# Edits to a minibinder against a MaoC family dehydratase

The target is a MaoC family dehydratase from a Gammaproteobacteria bacterium.

Target sequence: MTVPAIGFDDLPALQAAVSAEFGPWGPPFRVTQELISAFGRMTRDEFWLHMDPERARRDSPIGTTIAHGFLVLALTPALAMGSPLEVTGYRTVFNAGLDRVRFVRPVPVDSEIIGRIRLAEVSTGSRGTRIRFEVQVRVVGTAGPALVYELLVAYE

Starting binder sequence: GVSLEELKKLDKEEFIKFQQEFLEYLQEQLEEYEEKMREGTITEEEEEAYYTLEEYHDALQFAYLIGDRERFIELLEEYLESN

Predicted complex (target, then binder):
């Protein structure tokens, strides 16, 4: 199964690929306590809900620790999301920013998360093309996403 | 559906189940607005309602996650009064 390859400067073709429909969910990724604890120590975000399994069991209705929202965001490159297109012909590409980041549902420890992406908007900047993607991350077995955000990618 | 007085009488397990169901209901409402945003059909009034709902959902969810029943009830009361 191949996706369309569209030149970064072929604005009509890129615009035609804008869609409310997402690509397929990627394969699952397990979020372990080891990973959560390492992230909390590294970022110095050591709130008990992430870092203290005994207290989370006692005091949280979830009954377990949960991943930091920022950890889930940082893990999205690991989710191997199937892009709806291949953008070609650029000299450079880089992540220009994020918009509308929403931490919607918790990600309990040892959950598996999956991600999907759609092409939401195409625009021109002063130096080339900007593509806005919407990304969703879901815990397997839940009703909807745990994380939603927009990724701004610059192609020059 | 459940009155605030009835909610205050629920045991811990029953209250947690209510919280989960209510938060999921709010999330479903937020997702409906987000679909309109993706389709380009959201009105200005709907967008304003979305951001207000978002704020209540976020506060209610945090109170739920840390087990703060009193704060959850307080926020719920505010939400229901403002609709």
């Amino acid at each position: 199964m191949t996706v369309p390859a569209i030149g970064f400067d072929d604005l009509p073709a890129l615009q035609a690929a804008v869609s409310a429909e997402f690509g397929p969910w990627g394969p699952p990724f397990r979020v372990t306590q080891e990973l959560i604890s390492a992230f909390g120590r590294m970022t110095r975000d050591e709130f008990w809900l992430h870092m203290d399994p005994e207290r989370a069991r006692r005091d949280s209705p979830i009954g377990t620790t949960i991943a930091h929202g920022f950890l889930v965001l940082a893990l999205t490159p690991a989710l191997a999301m199937g892009s709806p297109l291949e953008v070609t012909g650029y000299r450079t590409v880089f992540n220009a920013g994020l918009d509308r980041v929403r931490f919607v549902r918790p990600v309990p420890v040892d959950s598996e998360i999956i991600g999907r992406i759609r092409l939401a908007e195409v625009s021109t900047g002063s130096r080339g093309t900007r593509i806005r993607f919407e990304v969703q991350v879901r815990v397997v077995g839940t009703a909807g996403p745990a994380l939603v955000y927009e990724l701004l990618v610059a192609y020059e | 559906g459940v009155s605030l007085e009835e909610l205050k009488k629920l045991d811990k397990e029953e209250f947690i189940k209510f919280q989960q169901e209510f938060l999921e209901y709010l999330q479903e409402q937020l997702e409906e607005y987000e679909e309109k945003m993706r389709e380009g059909t959201i009105t200005e009034e709907e967008e304003e309602a979305y951001y207000t709902l978002e704020e209540y959902h976020d506060a209610l969810q945090f109170a739920y996650l840390i087990g703060d029943r009193e704060r959850f009830i307080e926020l719920l009361e505010e939400y229901l009064e403002s609709n």

All structures and effects on binding are computed predictions, not measurements.

Variant 1. Glu24→Arg + Glu31→Asp + Glu54→Ile edits the starting binder, the first baseline, where Glu24 and Glu31 pair with target Arg105, and Glu54 with target Arg100 and Arg102. The model rates the interface about equal, so the baseline stays. These salt bridges disappear, but Ile54 still rests against target Arg102, and a new bridge from binder Glu34 to that arginine may compensate.

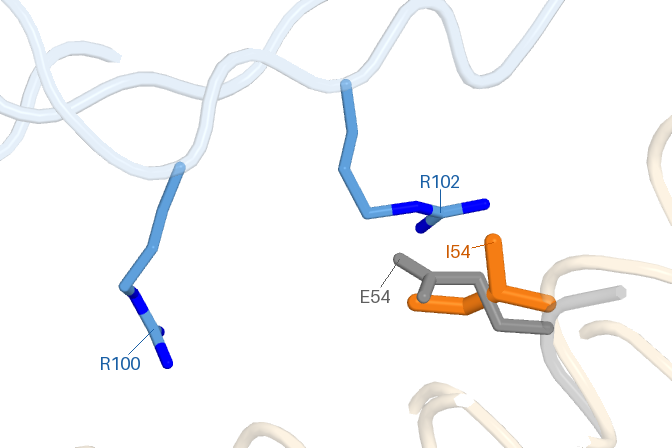
Glu54→Ile beside target Arg100 and Arg102, with the old side chain gray, the new one orange and target residues blue. Only one of the repeated predictions is pictured each time, with dashes for its possible hydrogen bonds; only those that persist from model to model count as bonds in the text.

Variant 2. In Arg38→Thr + Glu54→Tyr + Asn83→Gln, the outgoing Arg38 touches target Phe22, Arg118 and Glu134, Glu54 bridges target arginines, and Asn83 has no steady partner. Predicted affinity improves, and this becomes the baseline. Thr38 hydrogen-bonds to target Arg100, Tyr54 lies against target Arg102, and Gln83 stays free. Less repulsion near target Arg118 and aromatic packing may both contribute.

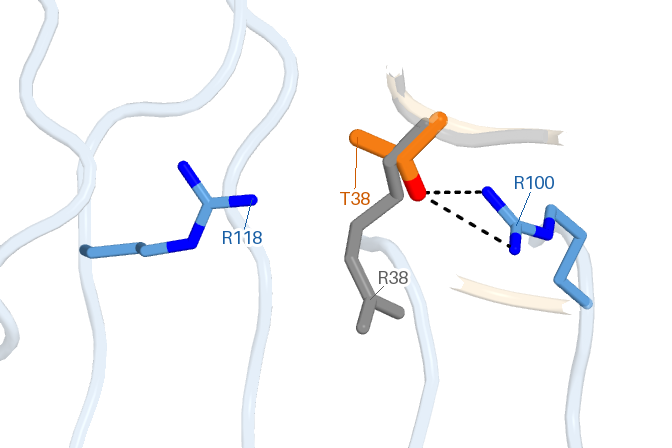
Arg38→Thr with target Arg100 and Arg118, the old binder overlaid on the new pose.

Variant 3. Ile16→Val + Tyr54→Asp + Ile66→Met alters binder residues touching target Pro61, Arg102 and the Phe47/Trp48 pair, respectively. The target is predicted to be engaged far worse. Val16 and Met66 keep their partners, and Asp54 bridges to target Arg102. Charge may be a poor substitute for the ring, or flexible methionine may fit less snugly.

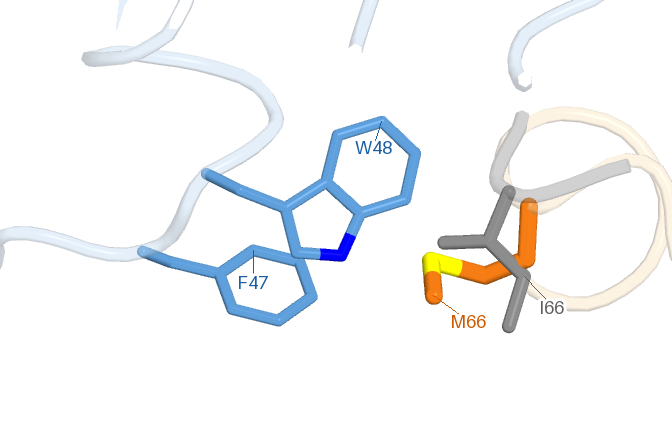
Binder Ile66→Met beside target Phe47 and Trp48.

Variant 4. Glu24→Gln + Gln61→Met + Tyr64→Arg replaces, in order, a bridge to target Arg105, light contact with target Phe103 through Pro106, and a ring against target Pro61 and Ile62. The edits make predicted binding far weaker. The binder cannot be placed reliably, so its contacts are unknown, though arginine plausibly suits that nonpolar patch poorly.

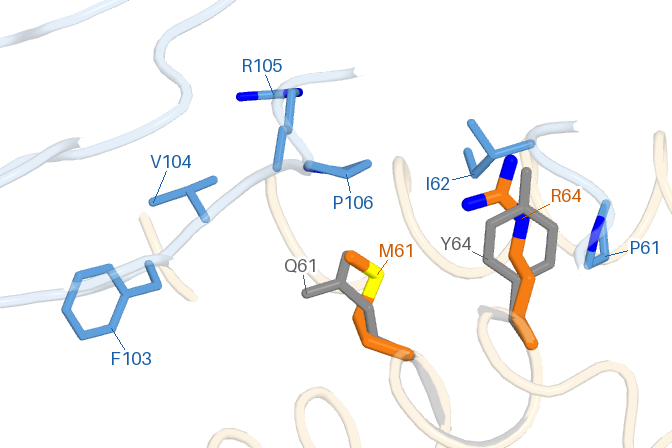
Gln61→Met + Tyr64→Arg overlaid on the earlier pose, near target Pro61, Ile62 and Phe103 through Pro106.

Variant 5. Met37→Arg changes a residue that grazes target Arg100. The binder is predicted to outbind the baseline and replaces it. Arg37 lies along target Arg100 despite the positive charge there and on Arg102, while binder Gln27 and Glu31 gain polar contacts with target Arg105. The added packing and shifted pose apparently outweigh the repulsion.

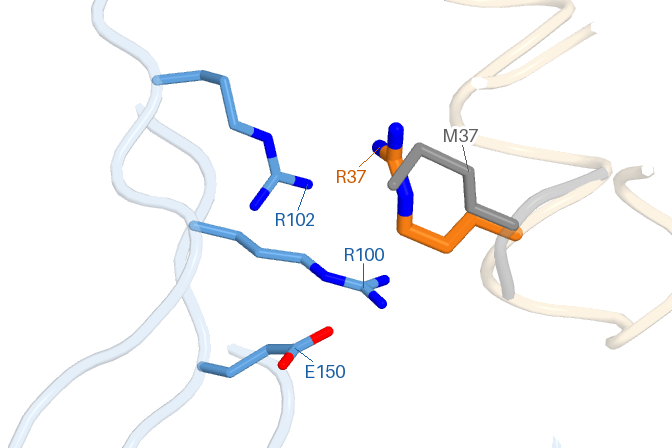
Met37→Arg with target Arg100, Arg102 and Glu150, the old binder overlaid on the new pose.

Variant 6. In Glu31→His + Thr38→His + Phe62→Tyr, Glu31 starts paired with target Arg105, Thr38 against target Ala20, Arg118 and Glu134, and Phe62 on target Phe47. The model says the interface weakens. His31 disengages, His38 reaches target Phe22 but loses the Glu134 hydrogen bond, and Tyr62 keeps its partner. The altered polar contacts or the added hydroxyl could be responsible.

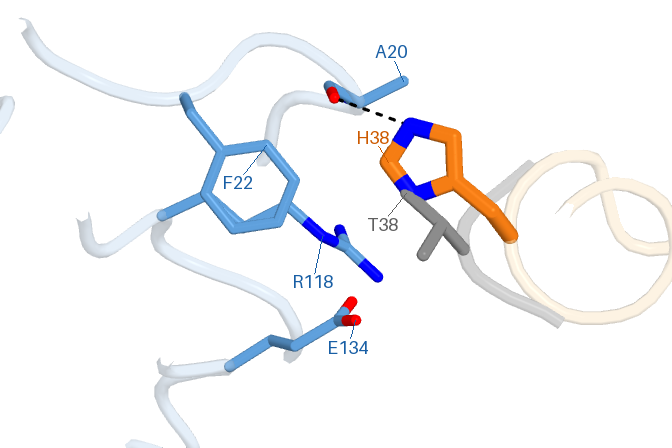
Thr38→His among target Ala20, Phe22, Arg118 and Glu134.

Variant 7. Glu24→Ala + Glu34→Asp + Leu65→Ile edits acids paired with target Arg105 and Arg102, and a leucine nestled among target Leu49, Ile62 and Pro106. Computed affinity falls. Ala24 loses its bridge, Asp34 keeps its own, and Ile65 additionally touches target Ile66. Since variant 1 tolerates losing Glu24, the shorter acid or isoleucine's branching may matter more.

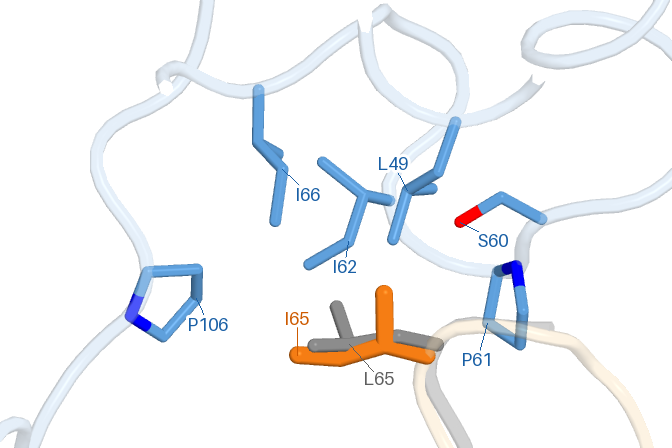
Leu65→Ile among target Leu49, Ile62, Ile66 and Pro106.

Variant 8. Gln27→Lys + Glu47→Tyr + Leu65→Glu replaces a hydrogen-bond partner of target Arg105, a bridge to target Arg100, and the same leucine. Modelled engagement is far worse, and no dependable pose emerges. Lysine beside an arginine and a carboxylate in a hydrophobic pocket are both plausible penalties.

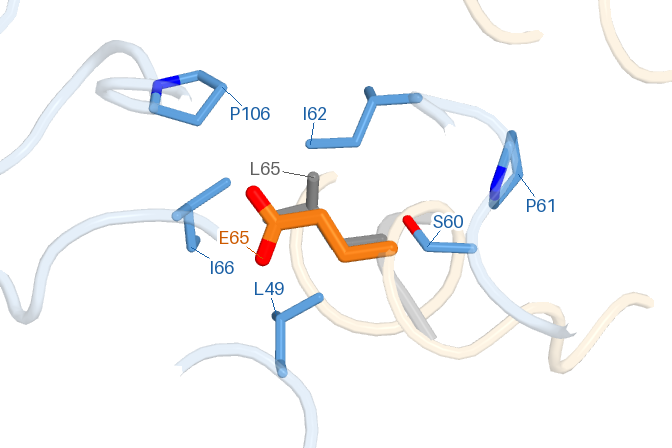
Leu65→Glu overlaid on the earlier pose, near target Leu49, Ile62 and Pro106.

Variant 9. In Tyr51→Phe + Phe62→Leu + Leu65→Val, Tyr51 initially skims target Arg100, Phe62 meets target Phe47, and Leu65 occupies its pocket. The edits make predicted binding weaker. Phe51 and Leu62 have no lasting contacts, and Val65 no longer reaches target Pro106, suggesting that smaller side chains cover this hydrophobic surface less well.

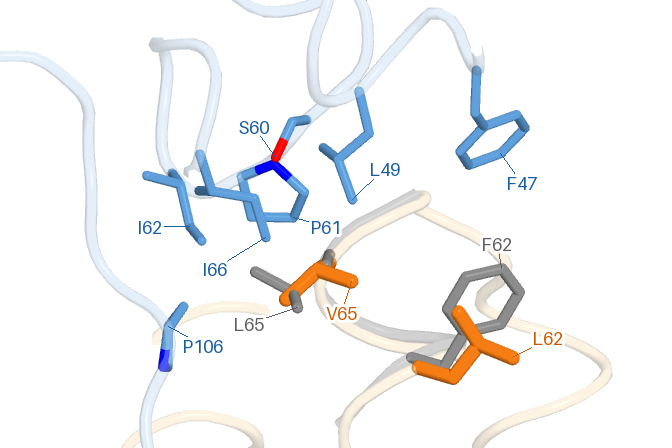
Leu65→Val + Phe62→Leu near target Phe47, Leu49, Ile62 and Pro106.

Variant 10. Glu31→Ser + Arg37→Asp + Phe62→Leu changes the partners of target Arg105, Arg100 and Phe47, respectively. The binder is expected to underperform the baseline. Asp37 forms a salt bridge with target Arg100, but Ser31 and Leu62 both disengage, and binder Thr38 loses some contacts. Complementary charge seemingly cannot repay those losses.

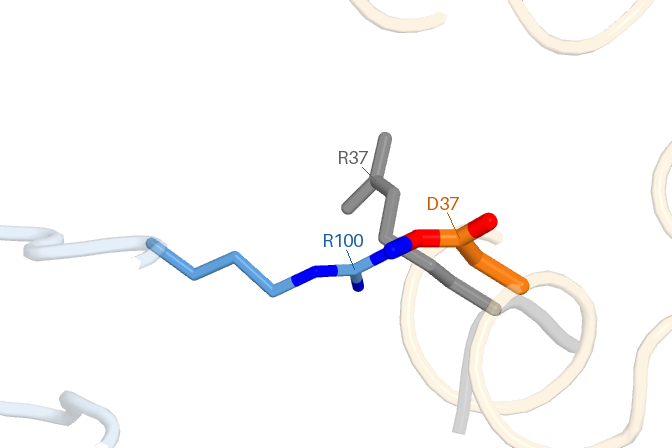
Arg37→Asp with target Arg100, the old binder overlaid on the new pose.

Variant 11. Before Ile16→Val + Gln27→Glu + Gly67→Glu, Ile16 touches target Pro61, Gln27 hydrogen-bonds to target Arg105, and Gly67 brushes target Asp59 and Pro61. The model finds the interface about as strong, and the baseline stays. Glu27 bridges to target Arg105, while Val16 and Glu67 touch target Pro61. The bridge may simply replace the hydrogen bond at similar value.

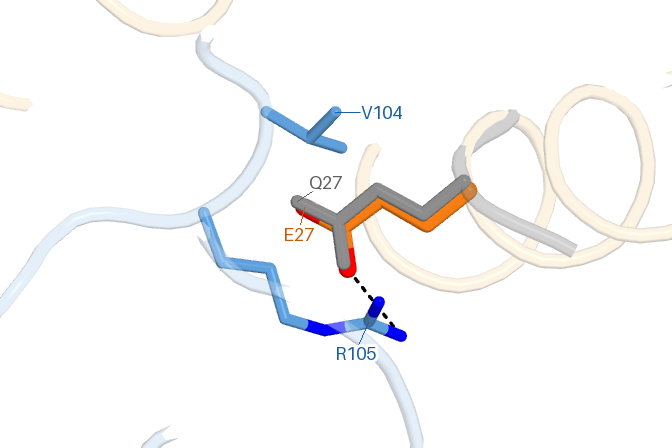
Gln27→Glu beside target Val104 and Arg105.

Variant 12. Glu24→Asp + Gln27→Ile + Arg37→Lys edits polar partners of target Arg105 and the arginine lying on target Arg100. Predicted affinity drops sharply. Asp24 scarcely reaches its partner, Ile27 contacts target Val104 and Arg105, and Lys37 keeps the repulsion without the packing. Binder Thr38 also releases target Arg118 and Glu134, suggesting that this helix is less well seated.

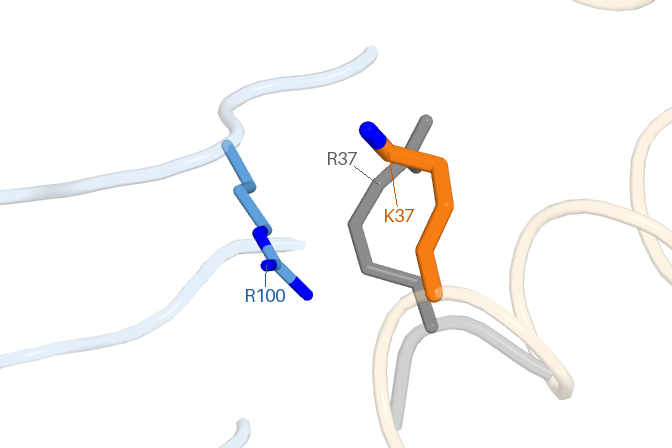
Arg37→Lys with target Arg100, the old binder overlaid on the new pose.

Variant 13. In Gln27→Tyr + Tyr51→Asp + Tyr64→Phe, the outgoing residues respectively contact target Arg105, graze Arg100, and cover Pro61 and Ile62. The target is predicted to be engaged better, making this the baseline. Tyr27 spans target Val104 and Arg105, Asp51 bridges to target Arg102, and Phe64 keeps its packing. The broad ring and the newly placed acid may both help.

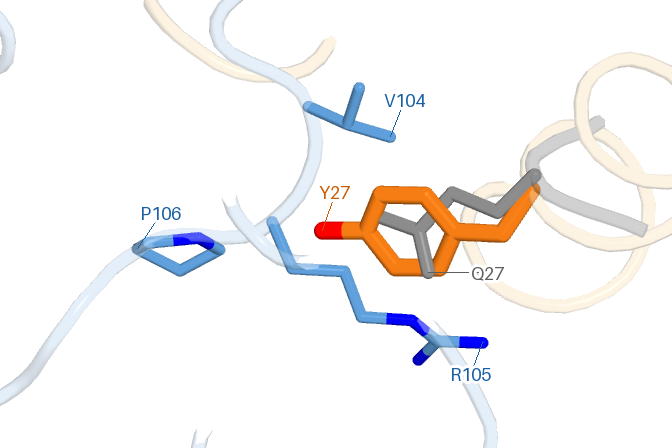
Gln27→Tyr beside target Val104, Arg105 and Pro106.

Variant 14. Glu24→Ile + Thr38→Asp + Leu65→Ala replaces a bridge to target Arg105, a hydrogen-bond partner of target Glu134, and the pocket leucine. The edits make computed binding far weaker. Ile24 only skims its partner, and Ala65 keeps just the backbone hydrogen bond to target Ser60. Asp38 bridges to target Arg100 and Arg118 but approaches Glu134 and Glu150. The emptied pocket and acid repulsion are likely costs.

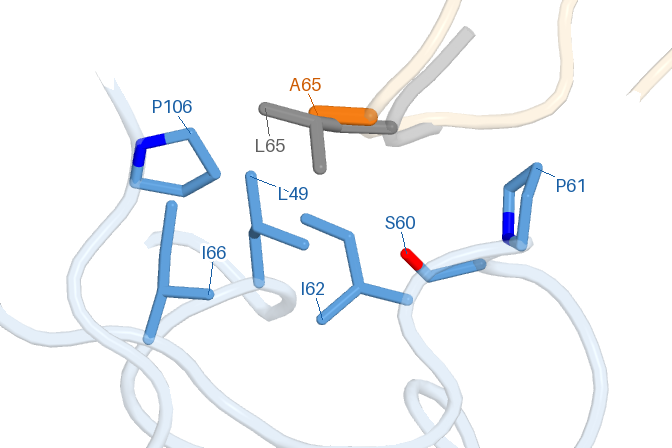
Leu65→Ala among target Leu49, Ser60, Ile62 and Pro106.

Variant 15. Glu34→Asp + Tyr50→Phe + Ile66→Leu changes binder residues resting on target Val148, Arg102 and Phe47/Trp48, respectively. The binder is predicted to trail the baseline. Phe50 and Leu66 keep their partners, while Asp34 takes over target Arg102 from binder Asp51, and binder Tyr54 leaves target Phe103. That exchange or leucine's shape may cost affinity, but the contacts are inconclusive.

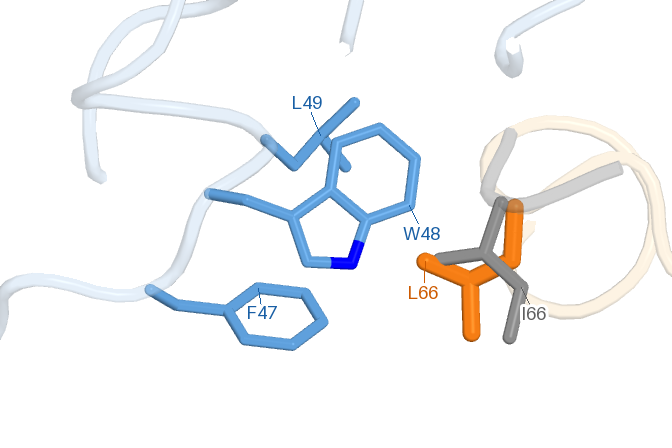
Binder Ile66→Leu beside target Phe47, Trp48 and Leu49.

Variant 16. Before Phe18→Trp + Glu31→Asp + Glu34→Ser, Phe18 has no steady partner, Glu31 contacts target Arg105 and Pro145, and Glu34 touches target Val148. The model says the interface strengthens, and the edits are carried forward. Trp18 stays free, Asp31 retains the salt bridge, Ser34 grazes target Glu134, Gln136 and Val148, and binder His57 gains packing against target Val104. Shorter side chains may let the helices settle better.

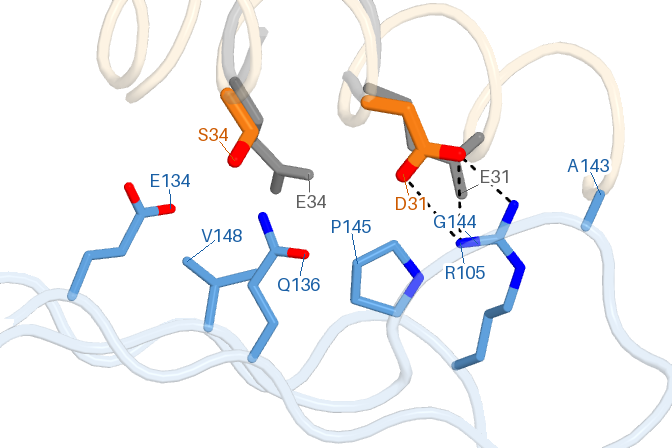
Glu31→Asp + Glu34→Ser near target Arg105, Glu134, Gln136, Pro145 and Val148.

Variant 17. Asp58→Arg reverses a charge that originally paired with target Arg102 but now lacks a stable partner. Predicted affinity is retained, and the baseline stays. Arg58 only brushes target Phe103, which suggests that this position has become peripheral.

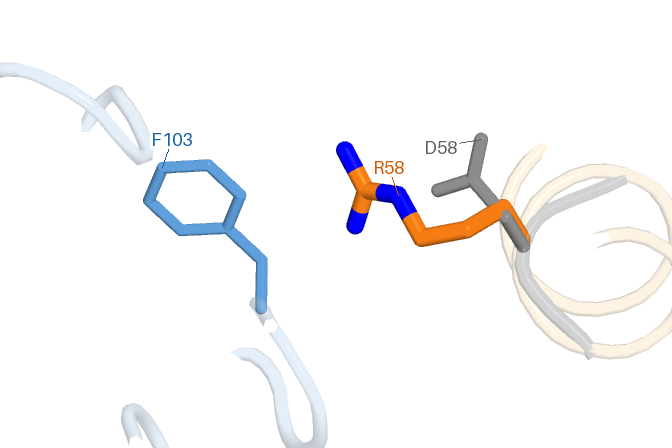
Asp58→Arg beside target Phe103.

Variant 18. Asp51→Tyr + His57→Leu + Gly67→Phe replaces a bridge to target Arg102, a hydrogen bond to the backbone of target Val104, and a glycine near target Pro61. Modelled engagement is worse. Tyr51 and Phe67 lean on target Arg102 and Pro61, respectively, while Leu57 disengages. The added bulk apparently does not make up for the lost polar contacts.

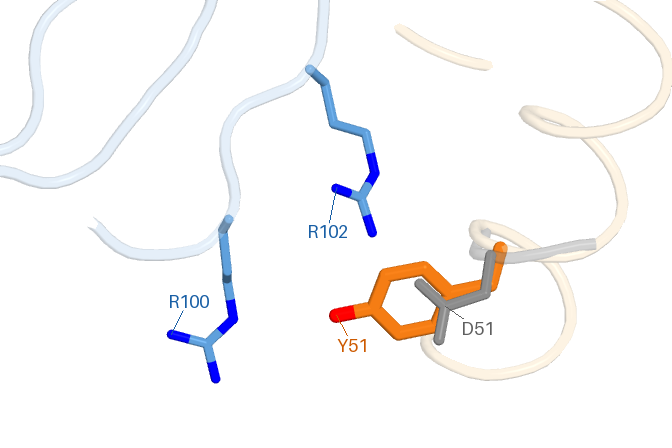
Asp51→Tyr beside target Arg100 and Arg102.

The best design is variant 16, which also carries the edits of variants 2, 5 and 13 and is predicted to bind far better than the start.

Final sequence: GVSLEELKKLDKEEFIKWQQEFLEYLYEQLDEYSEKRTEGTITEEEEEAYDTLYEYHDALQFAFLIGDRERFIELLEEYLESQ

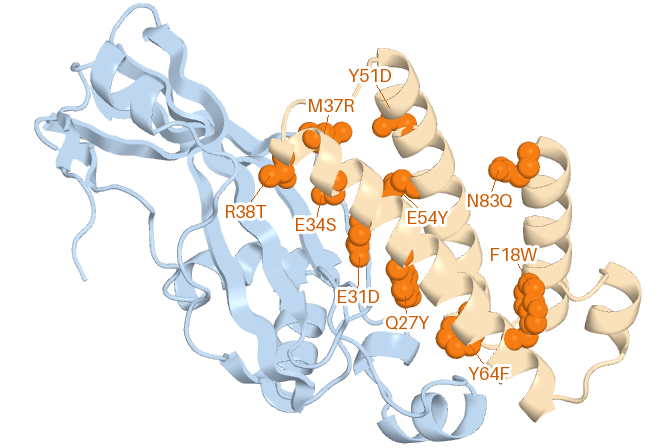
The final complex, with the target pale blue, the binder pale orange and side chains that differ from the start as orange spheres.

The predictions favor a binder that covers the target's hydrophobic patch: Phe62 and Ile66 at target Phe47/Trp48, Phe64 on target Pro61 and Ile62, and Leu65 among target Leu49, Ile62 and Pro106. Along target Arg100 to Arg105, they favor long or aromatic side chains (binder Tyr27, Arg37 and Tyr54) together with acids (binder Asp31 and Asp51). Binder His57 and Gln61 hydrogen-bond to the backbone of target Val104, and small polar residues suit binder positions 34 and 38.

The predictions disfavor replacing binder Phe62, Leu65 or Ile66, even conservatively, and placing aspartate at 37, 38 or 54 merely to gain a salt bridge. Most of these preferences are inferred from combined edits, and only Met37→Arg shows a predicted gain in isolation.